Researcher: The target is the TATA-box-binding protein of Candidatus Nitrosotenuis uzonensis: MQKIVIDFVNVVATTCLRKQIDLENMATKLPNAELNTSKFPGIILKIKNPRATALIFSSGALICTGTQSVLQARQTTNKVIEMLSNAGYNGSAARIRIENIVVSVNYGRQINLDKCARVLPRCMYEPEQFPAVFYRMGNPIATTLIYKTGKLVCTGLNTEKKIILAITTMERQLLEKQLFV

The starting minibinder is: NEYVFLASLRATMKLAFEINKDSPKAASYVRYAARYLLREAGASGETYKMAEEIFEEVKKEFEASQ

In silico complex, binder last:
């Protein structure tokens, strides 16, 4: 059994605050908040420990990005809700959803990309434009970038369990179809 | 939701710059990958515009770190 190191590059979480947000008023009460509606229709709030960014919209939509685990994403989203409450928000929030996880994996072996493009369905490979195969995996449904070096970038999944399934399924396909070099 | 997609796209762009950091074509590679992902998502013209701004921010951050 080969060791596979999964690097969690980004986890995006959302919630919905159940009351609308007065962005101008709220931005004056939050540390490290930016509001410039000519550029972006929400508050951009920078968070530390862990480092993350929260996007807060007048509709009550809240997007937390930049975290590196599902646990961190939930903890950081809850921290933002608490910051809003301390700043005067008096509503509730919906259950936190994990929307997307971006991971990087190195299989440790080179991959024959020309053969990938011939054998795998739903591929695009234009090496003069980009040095990886874009492959849309069907089960689980995910978008992957397959590099000649054996590195894989995977996105479009929202649970760690599905990430592990995608990575192991991809390795099995690469072995069975003799795509490793 | 386009803002969820854009947050994920930013992370993917950063990773693509790092993977291609030794290539003089890194910026064009990352732009190509970003356009592919935008098209796959069925992104609107407004989303394309925001993605271009994100690309420029990520490129600046990458170049400053080199």
């Amino acid at each position: 059994m080969q060791k596979i190191v999964i690097d969690f590059v980004n986890v995006v979480a959302t919630t919905c605050l159940r009351k609308q947000i007065d962005l101008e008023n709220m931005a004056t009460k939050l540390p490290n908040a930016e509001l410039n509606t000519s550029k972006f229709p929400g508050i951009i709030l920078k968070i530390k420990n862990p480092r993350a960014t929260a996007l807060i919209f007048s509709s009550g939509a809240l997007i937390c990005t930049g975290t590196q685990s599902v646990l961190q994403a939930r903890q950081t989203t809850n921290k933002v809700i608490e910051m809003l409450s301390n700043a005067g928000y008096n509503g509730s929030a919906a259950r936190i959803r994990i929307e997307n996880i971006v991971v990087s994996v190195n299989y440790g072996r080179q991959i024959n990309l020309d053969k990938c493009a011939r054998v795998l369905p739903r591929c695009m490979y234009e090496p003069e434009q980009f040095p990886a195969v874009f492959y849309r995996m069907g089960n689980p449904i995910a978008t992957t970038l397959i590099y000649k070096t054996g590195k894989l970038v995977c996105t479009g999944l929202n649970t760690e369990k599905k990430i592990i399934l995608a990575i192991t399924t991809m390795e099995r396909q690469l072995l069975e179809k003799q795509l490793f070099v | 939701n386009e803002y969820v997609f854009l947050a994920s796209l930013r992370a993917t762009m950063k990773l693509a710059f790092e993977i291609n950091k030794d290539s003089p074509k890194a910026a064009s590679y990352v732009r190509y990958a970003a356009r592919y992902l935008l098209r796959e998502a069925g992104a609107s013209g407004e989303t394309y515009k925001m993605a271009e701004e994100i690309f420029e921010e990520v490129k600046k951050e990458f170049e400053a770190s080199q």

Modeller: All structures and outcomes here are computational predictions, judged at the binding interface, and none is a measurement.

Researcher: Binder I19, in helix 1, rests against target Y147 and K151. With I19V, would the binder hold on more firmly?

Modeller: No, less firmly, the prediction says, so the starting design stays the reference. The variant has no reliable bound position. Valine is one carbon shorter and may reach those residues less well.

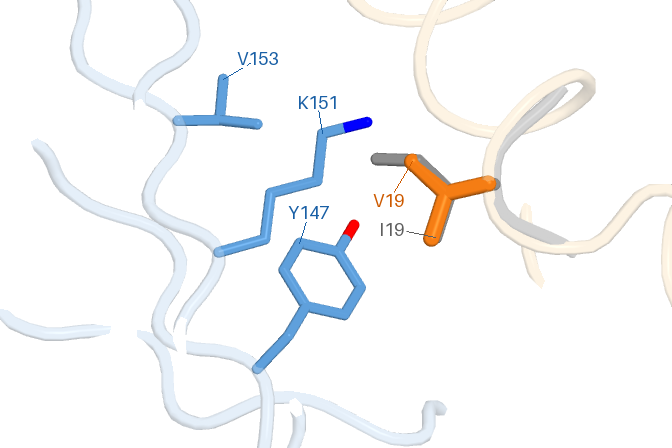
I19V beside target Y147, K151 and V153, with the old side chain gray, the new one orange and target residues blue. These views use one predicted model apiece and draw its polar contacts as dashes; the description keeps to bonds found in a majority of the models.

Researcher: Binder L15, in helix 1, touches target V9 and V153. Does L15I damage the interface?

Modeller: Yes, predicted binding suffers. Isoleucine touches both valines, and the backbone of binder A7 gains a hydrogen bond to target N10, so the contacts do not explain the loss.

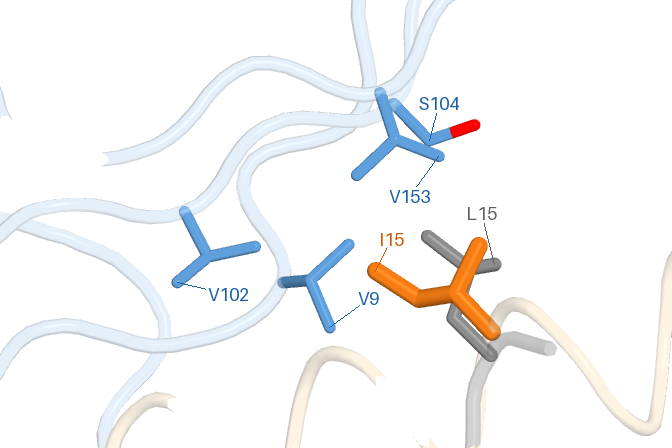
L15I with target V9, V102, S104 and V153.

Researcher: In helix 2, binder Y36 lies against target M124 and F134. After Y36H, does binding go down?

Modeller: No, it is predicted to stay level, and the reference keeps tyrosine. Histidine meets the same two residues, suggesting that a smaller ring can cover this hydrophobic patch.

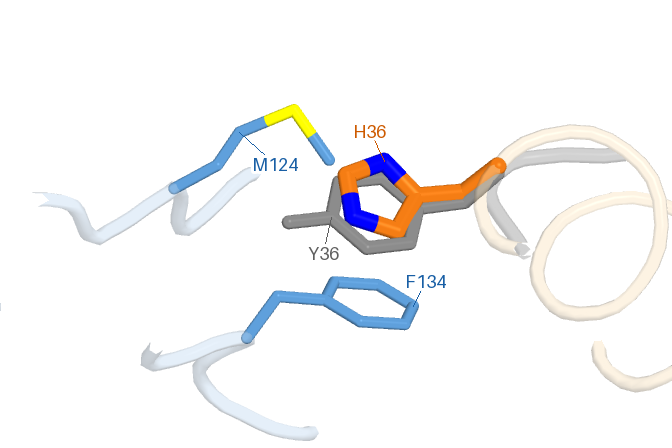
Y36H with target M124 and F134.

Researcher: Binder S8, in helix 1, hydrogen-bonds to target N100. Would passing over S8D mean missing a better binder?

Modeller: No, modelled binding declines. The binder cannot be placed with confidence, so the reason is a guess: aspartate may bring a charge into a site with too little water around it.

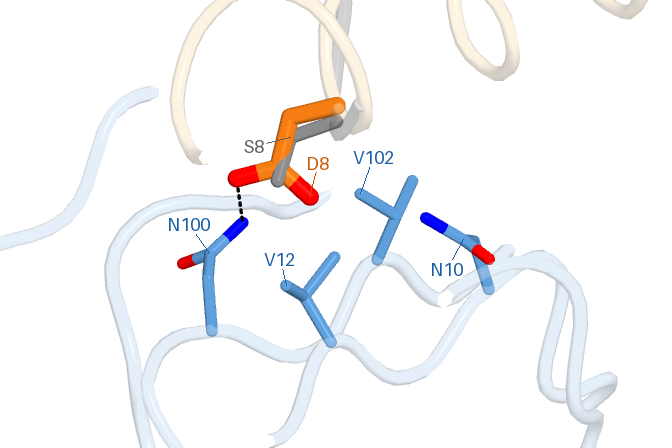
S8D with target N10, V12, N100 and V102.

Researcher: Binder K25, in a loop, just grazes target E128. Is K25E a stronger or weaker candidate?

Modeller: Weaker, by prediction, and its placement on the target is uncertain. Putting a negative charge near target E128 plausibly turns attraction into repulsion, which needs no close contact.

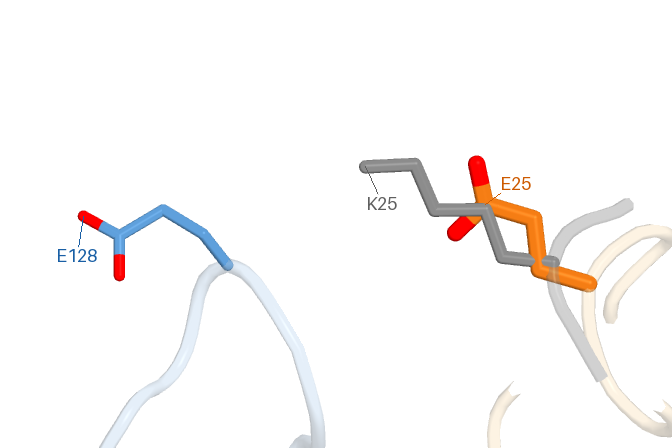
K25E with target E128.

Researcher: Binder N20, in helix 1, only brushes target F130, P131 and Y147. Should N20H be considered a downgrade?

Modeller: No, a large predicted upgrade, and it becomes the reference. Histidine settles against target P131 and Y147 and hydrogen-bonds to that tyrosine. Its ring probably fills space that asparagine leaves open while offering a well-placed polar nitrogen.

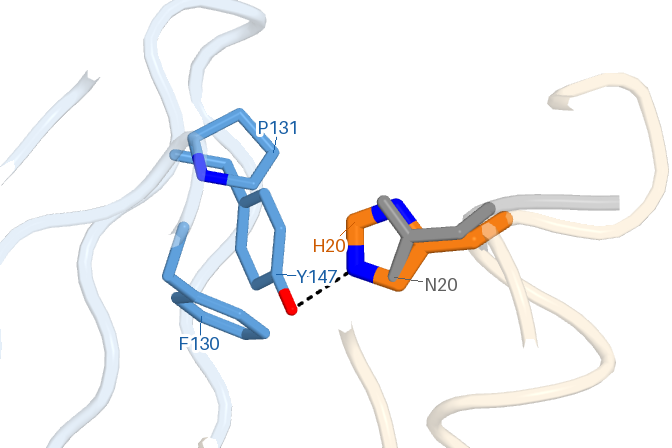
N20H with target F130, P131 and Y147.

Researcher: Binder Y3, early in helix 1, nestles against target F40, P41 and F57. Would Y3W give a firmer hold?

Modeller: No, the computed hold is about as firm as before, and tyrosine stays. Tryptophan touches the same three residues, so either aromatic side chain seems to satisfy this nonpolar cluster.

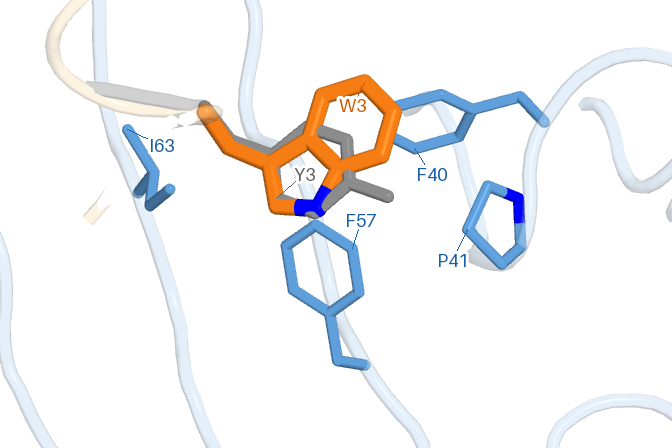
Y3W with target F40, P41, F57 and I63.

Researcher: With H20 in place, binder L15 still touches target V9 and V153. Does L15I harm this version of the interface?

Modeller: Yes, binding is again expected to suffer, although isoleucine keeps both contacts and adds target S104. Contacts alone do not account for that. Perhaps branching next to the backbone suits this helical position less well.

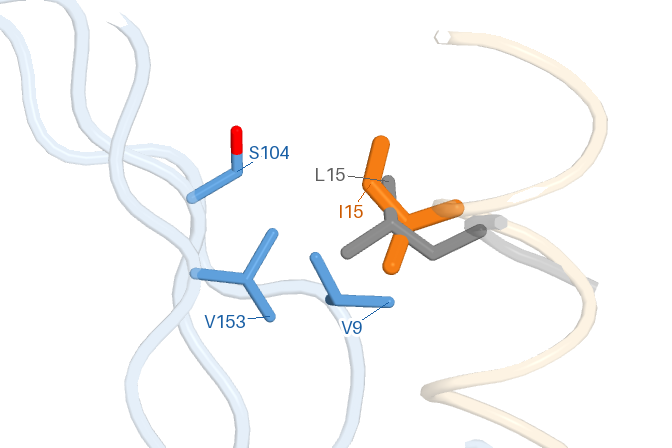
L15I with target V9, S104 and V153.

Researcher: Binder A11, in helix 1, sits against target N10. Does binding fall after A11P?

Modeller: No, it stays level in the prediction, and alanine is retained. Proline still touches target N10, while binder A7 gains contact with target V12 and a backbone hydrogen bond to target T65. Proline usually strains a helix, but its compact shape appears tolerable here.

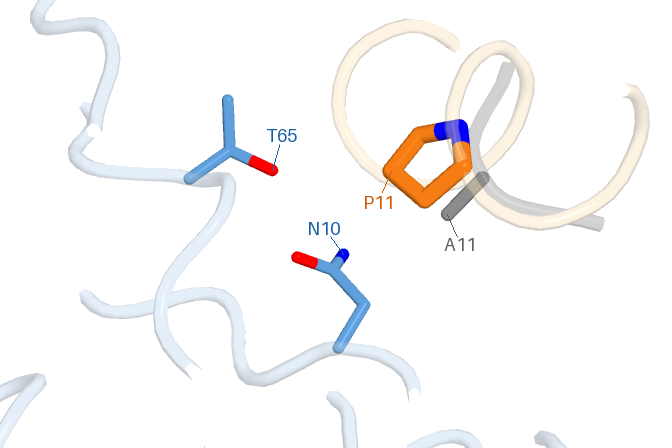
A11P with target N10 and T65.

Researcher: Binder A64, in helix 3, has no consistent contact with the target. Would leaving out A64K cost us a better binder?

Modeller: No, predicted binding declines. Lysine makes no lasting contact either, so the interface offers no explanation.

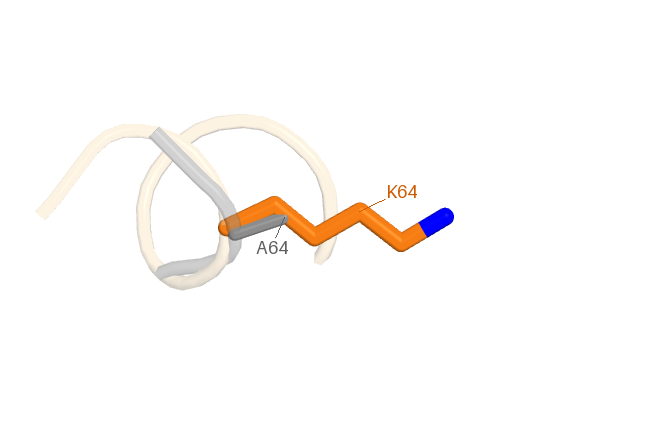
A64K, with no target residue near enough to draw.

Researcher: Binder H20 touches target P131 and Y147 and hydrogen-bonds to the latter. Would H20F be stronger or weaker?

Modeller: Far weaker, the prediction suggests, with no dependable bound arrangement. Phenylalanine offers a ring but cannot make that hydrogen bond. Histidine's advantage probably lies in its polarity, its smaller ring, or both.

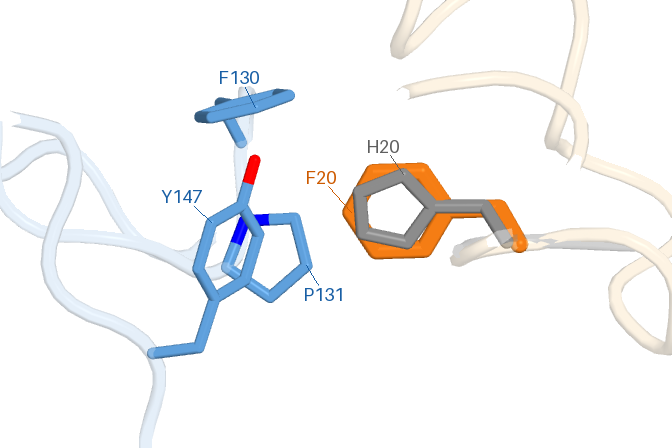
H20F with target F130, P131 and Y147.

Researcher: Binder Y32, in helix 2, contacts target M124, Q129, F130 and F134 and hydrogen-bonds to target E126. Is Y32W a step down from the reference?

Modeller: Yes, a predicted downgrade. Tryptophan touches all five but lacks the hydrogen bond. Binder L37 and M50 now reach target F134 and F40, respectively, while binder E40 loses its packing against target T143. The bulkier ring may shift how the binder sits.

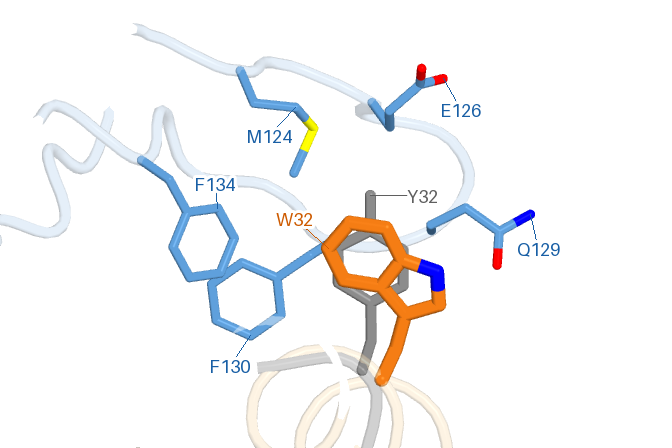
Y32W with target M124, E126, Q129, F130 and F134.

Researcher: Binder E40, in helix 2, touches and hydrogen-bonds to target T143. With E40D, would the binder grip more tightly?

Modeller: No, the modelled grip is about the same, so glutamate remains. Aspartate keeps the hydrogen bond and lies against target R136, forming a salt bridge, while binder Y3 loses contact with target P41. Glutamate makes that bridge too in the starting design, so either acid seems to suit the site.

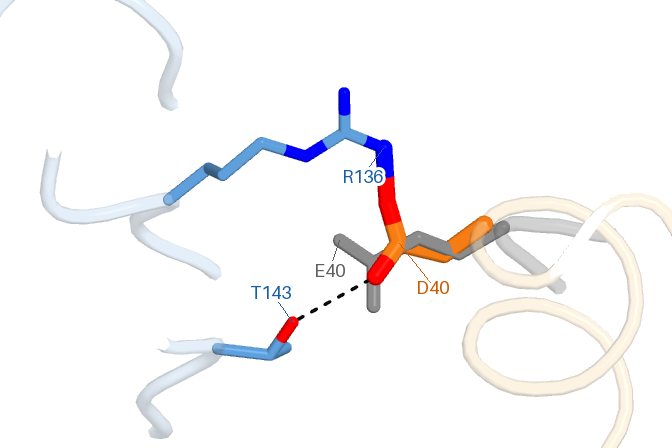
E40D with target R136 and T143.

Researcher: Back at binder A11, which touches target N10, does binding drop with A11R?

Modeller: Yes, it is predicted to drop. Arginine touches target N10 and G66 and hydrogen-bonds to the latter's backbone. Binder M50 picks up target F40, but binder E40 loses its packing against target T143. Accommodating such a long, charged side chain may disturb the wider fit.

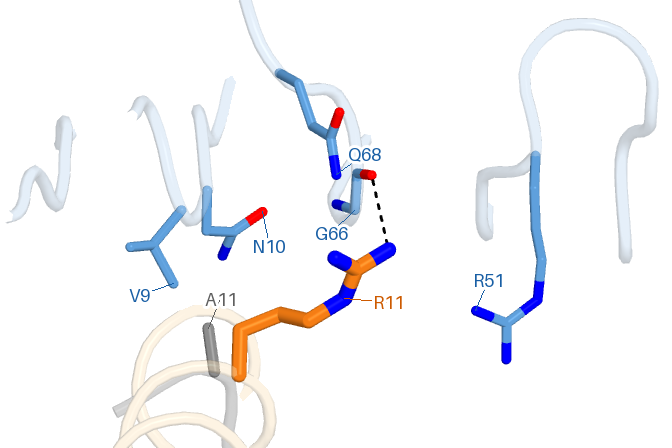
A11R with target V9, N10, R51, G66 and Q68.

Researcher: Binder A16, in helix 1, makes no stable contact with the target. Would skipping A16L mean missing a better binder?

Modeller: Yes, it is predicted to bind better, and it joins N20H in the reference. Leucine reaches target L145, probably burying a hydrophobic surface that alanine is too short to cover.

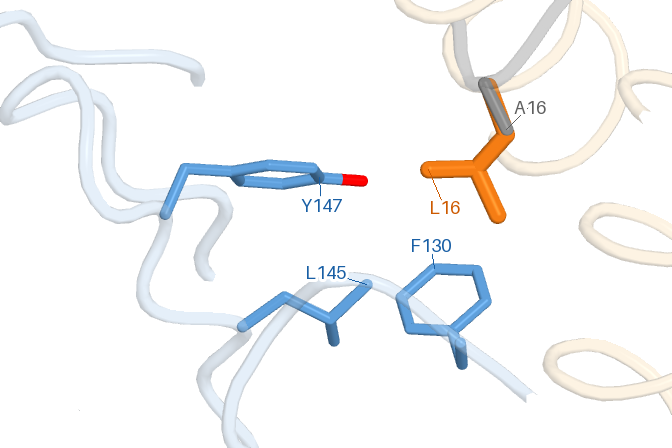
A16L with target F130, L145 and Y147.

Researcher: Binder S8 still hydrogen-bonds to target N100. Does S8T make a stronger or weaker candidate?

Modeller: Neither; the two are predicted to be equivalent, and serine stays. Threonine keeps the hydrogen bond. Together with S8D, this suggests that the site prefers a small, neutral side chain with a hydroxyl.

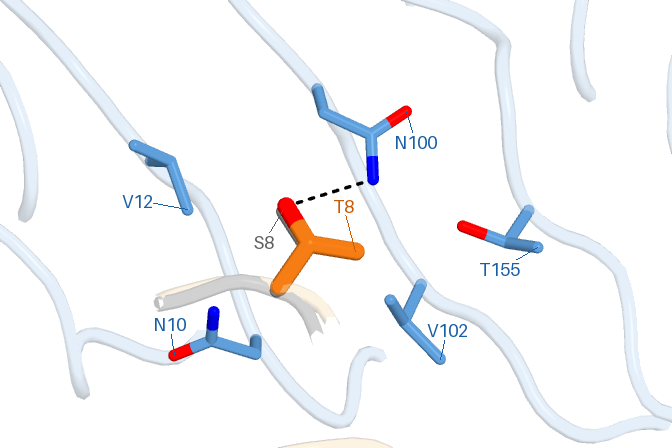
S8T with target N10, V12, N100, V102 and T155.

Researcher: Binder Y32 sits among target M124, Q129, F130 and F134, with a hydrogen bond to target E126. Should Y32F count as a downgrade?

Modeller: No, it is essentially a lateral move in the prediction, and tyrosine is kept. Phenylalanine preserves the packing without the hydrogen bond. That bond therefore looks dispensable, which points to bulk as the likelier problem with Y32W.

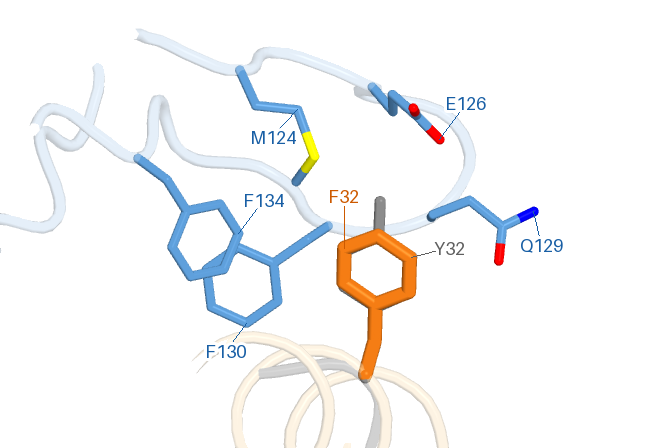
Y32F with target M124, E126, Q129, F130 and F134.

Researcher: Which design is best overall?

Modeller: The N20H/A16L variant, which has a confidently modelled interface and is predicted to bind far better than the start: NEYVFLASLRATMKLLFEIHKDSPKAASYVRYAARYLLREAGASGETYKMAEEIFEEVKKEFEASQ

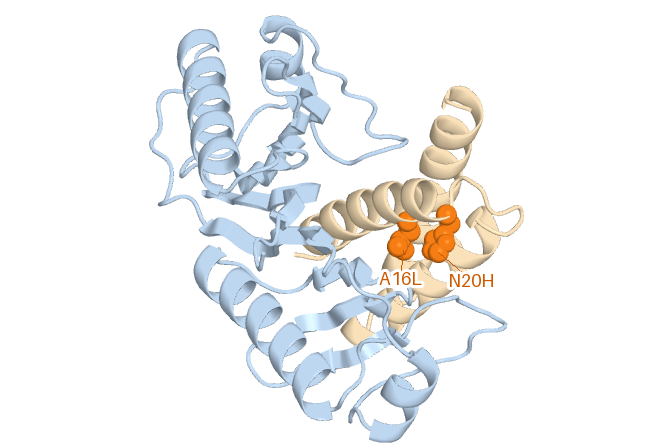
The final complex, with the target pale blue, the binder pale orange and the N20H/A16L side chains as orange spheres.

Researcher: What does this target want from a binder?

Modeller: The predictions favor largely hydrophobic faces on helices 1 and 2, with a few well-placed polar groups. The gains come from histidine at binder position 20, against target P131 and Y147, and leucine at 16, against target L145. Helix 1 also does best with leucine at 15, isoleucine at 19, a small hydroxyl at 8 and a compact residue at 11, and it accepts tyrosine or tryptophan at 3. Helix 2 is suited by tyrosine or phenylalanine at 32, tyrosine or histidine at 36, and either acid at 40, near target R136 and T143. Binder V4, A7, Y29 and A33 add packing, though their alternatives are untested.

The predictions disfavor valine at binder position 19, isoleucine at 15, negative charge at 8 or 25, arginine at 11, tryptophan at 32, lysine at 64 and especially phenylalanine at 20. Extra contacts alone are no guarantee: the favored replacements reach nearby target surface that is poorly covered while leaving the existing fit largely intact.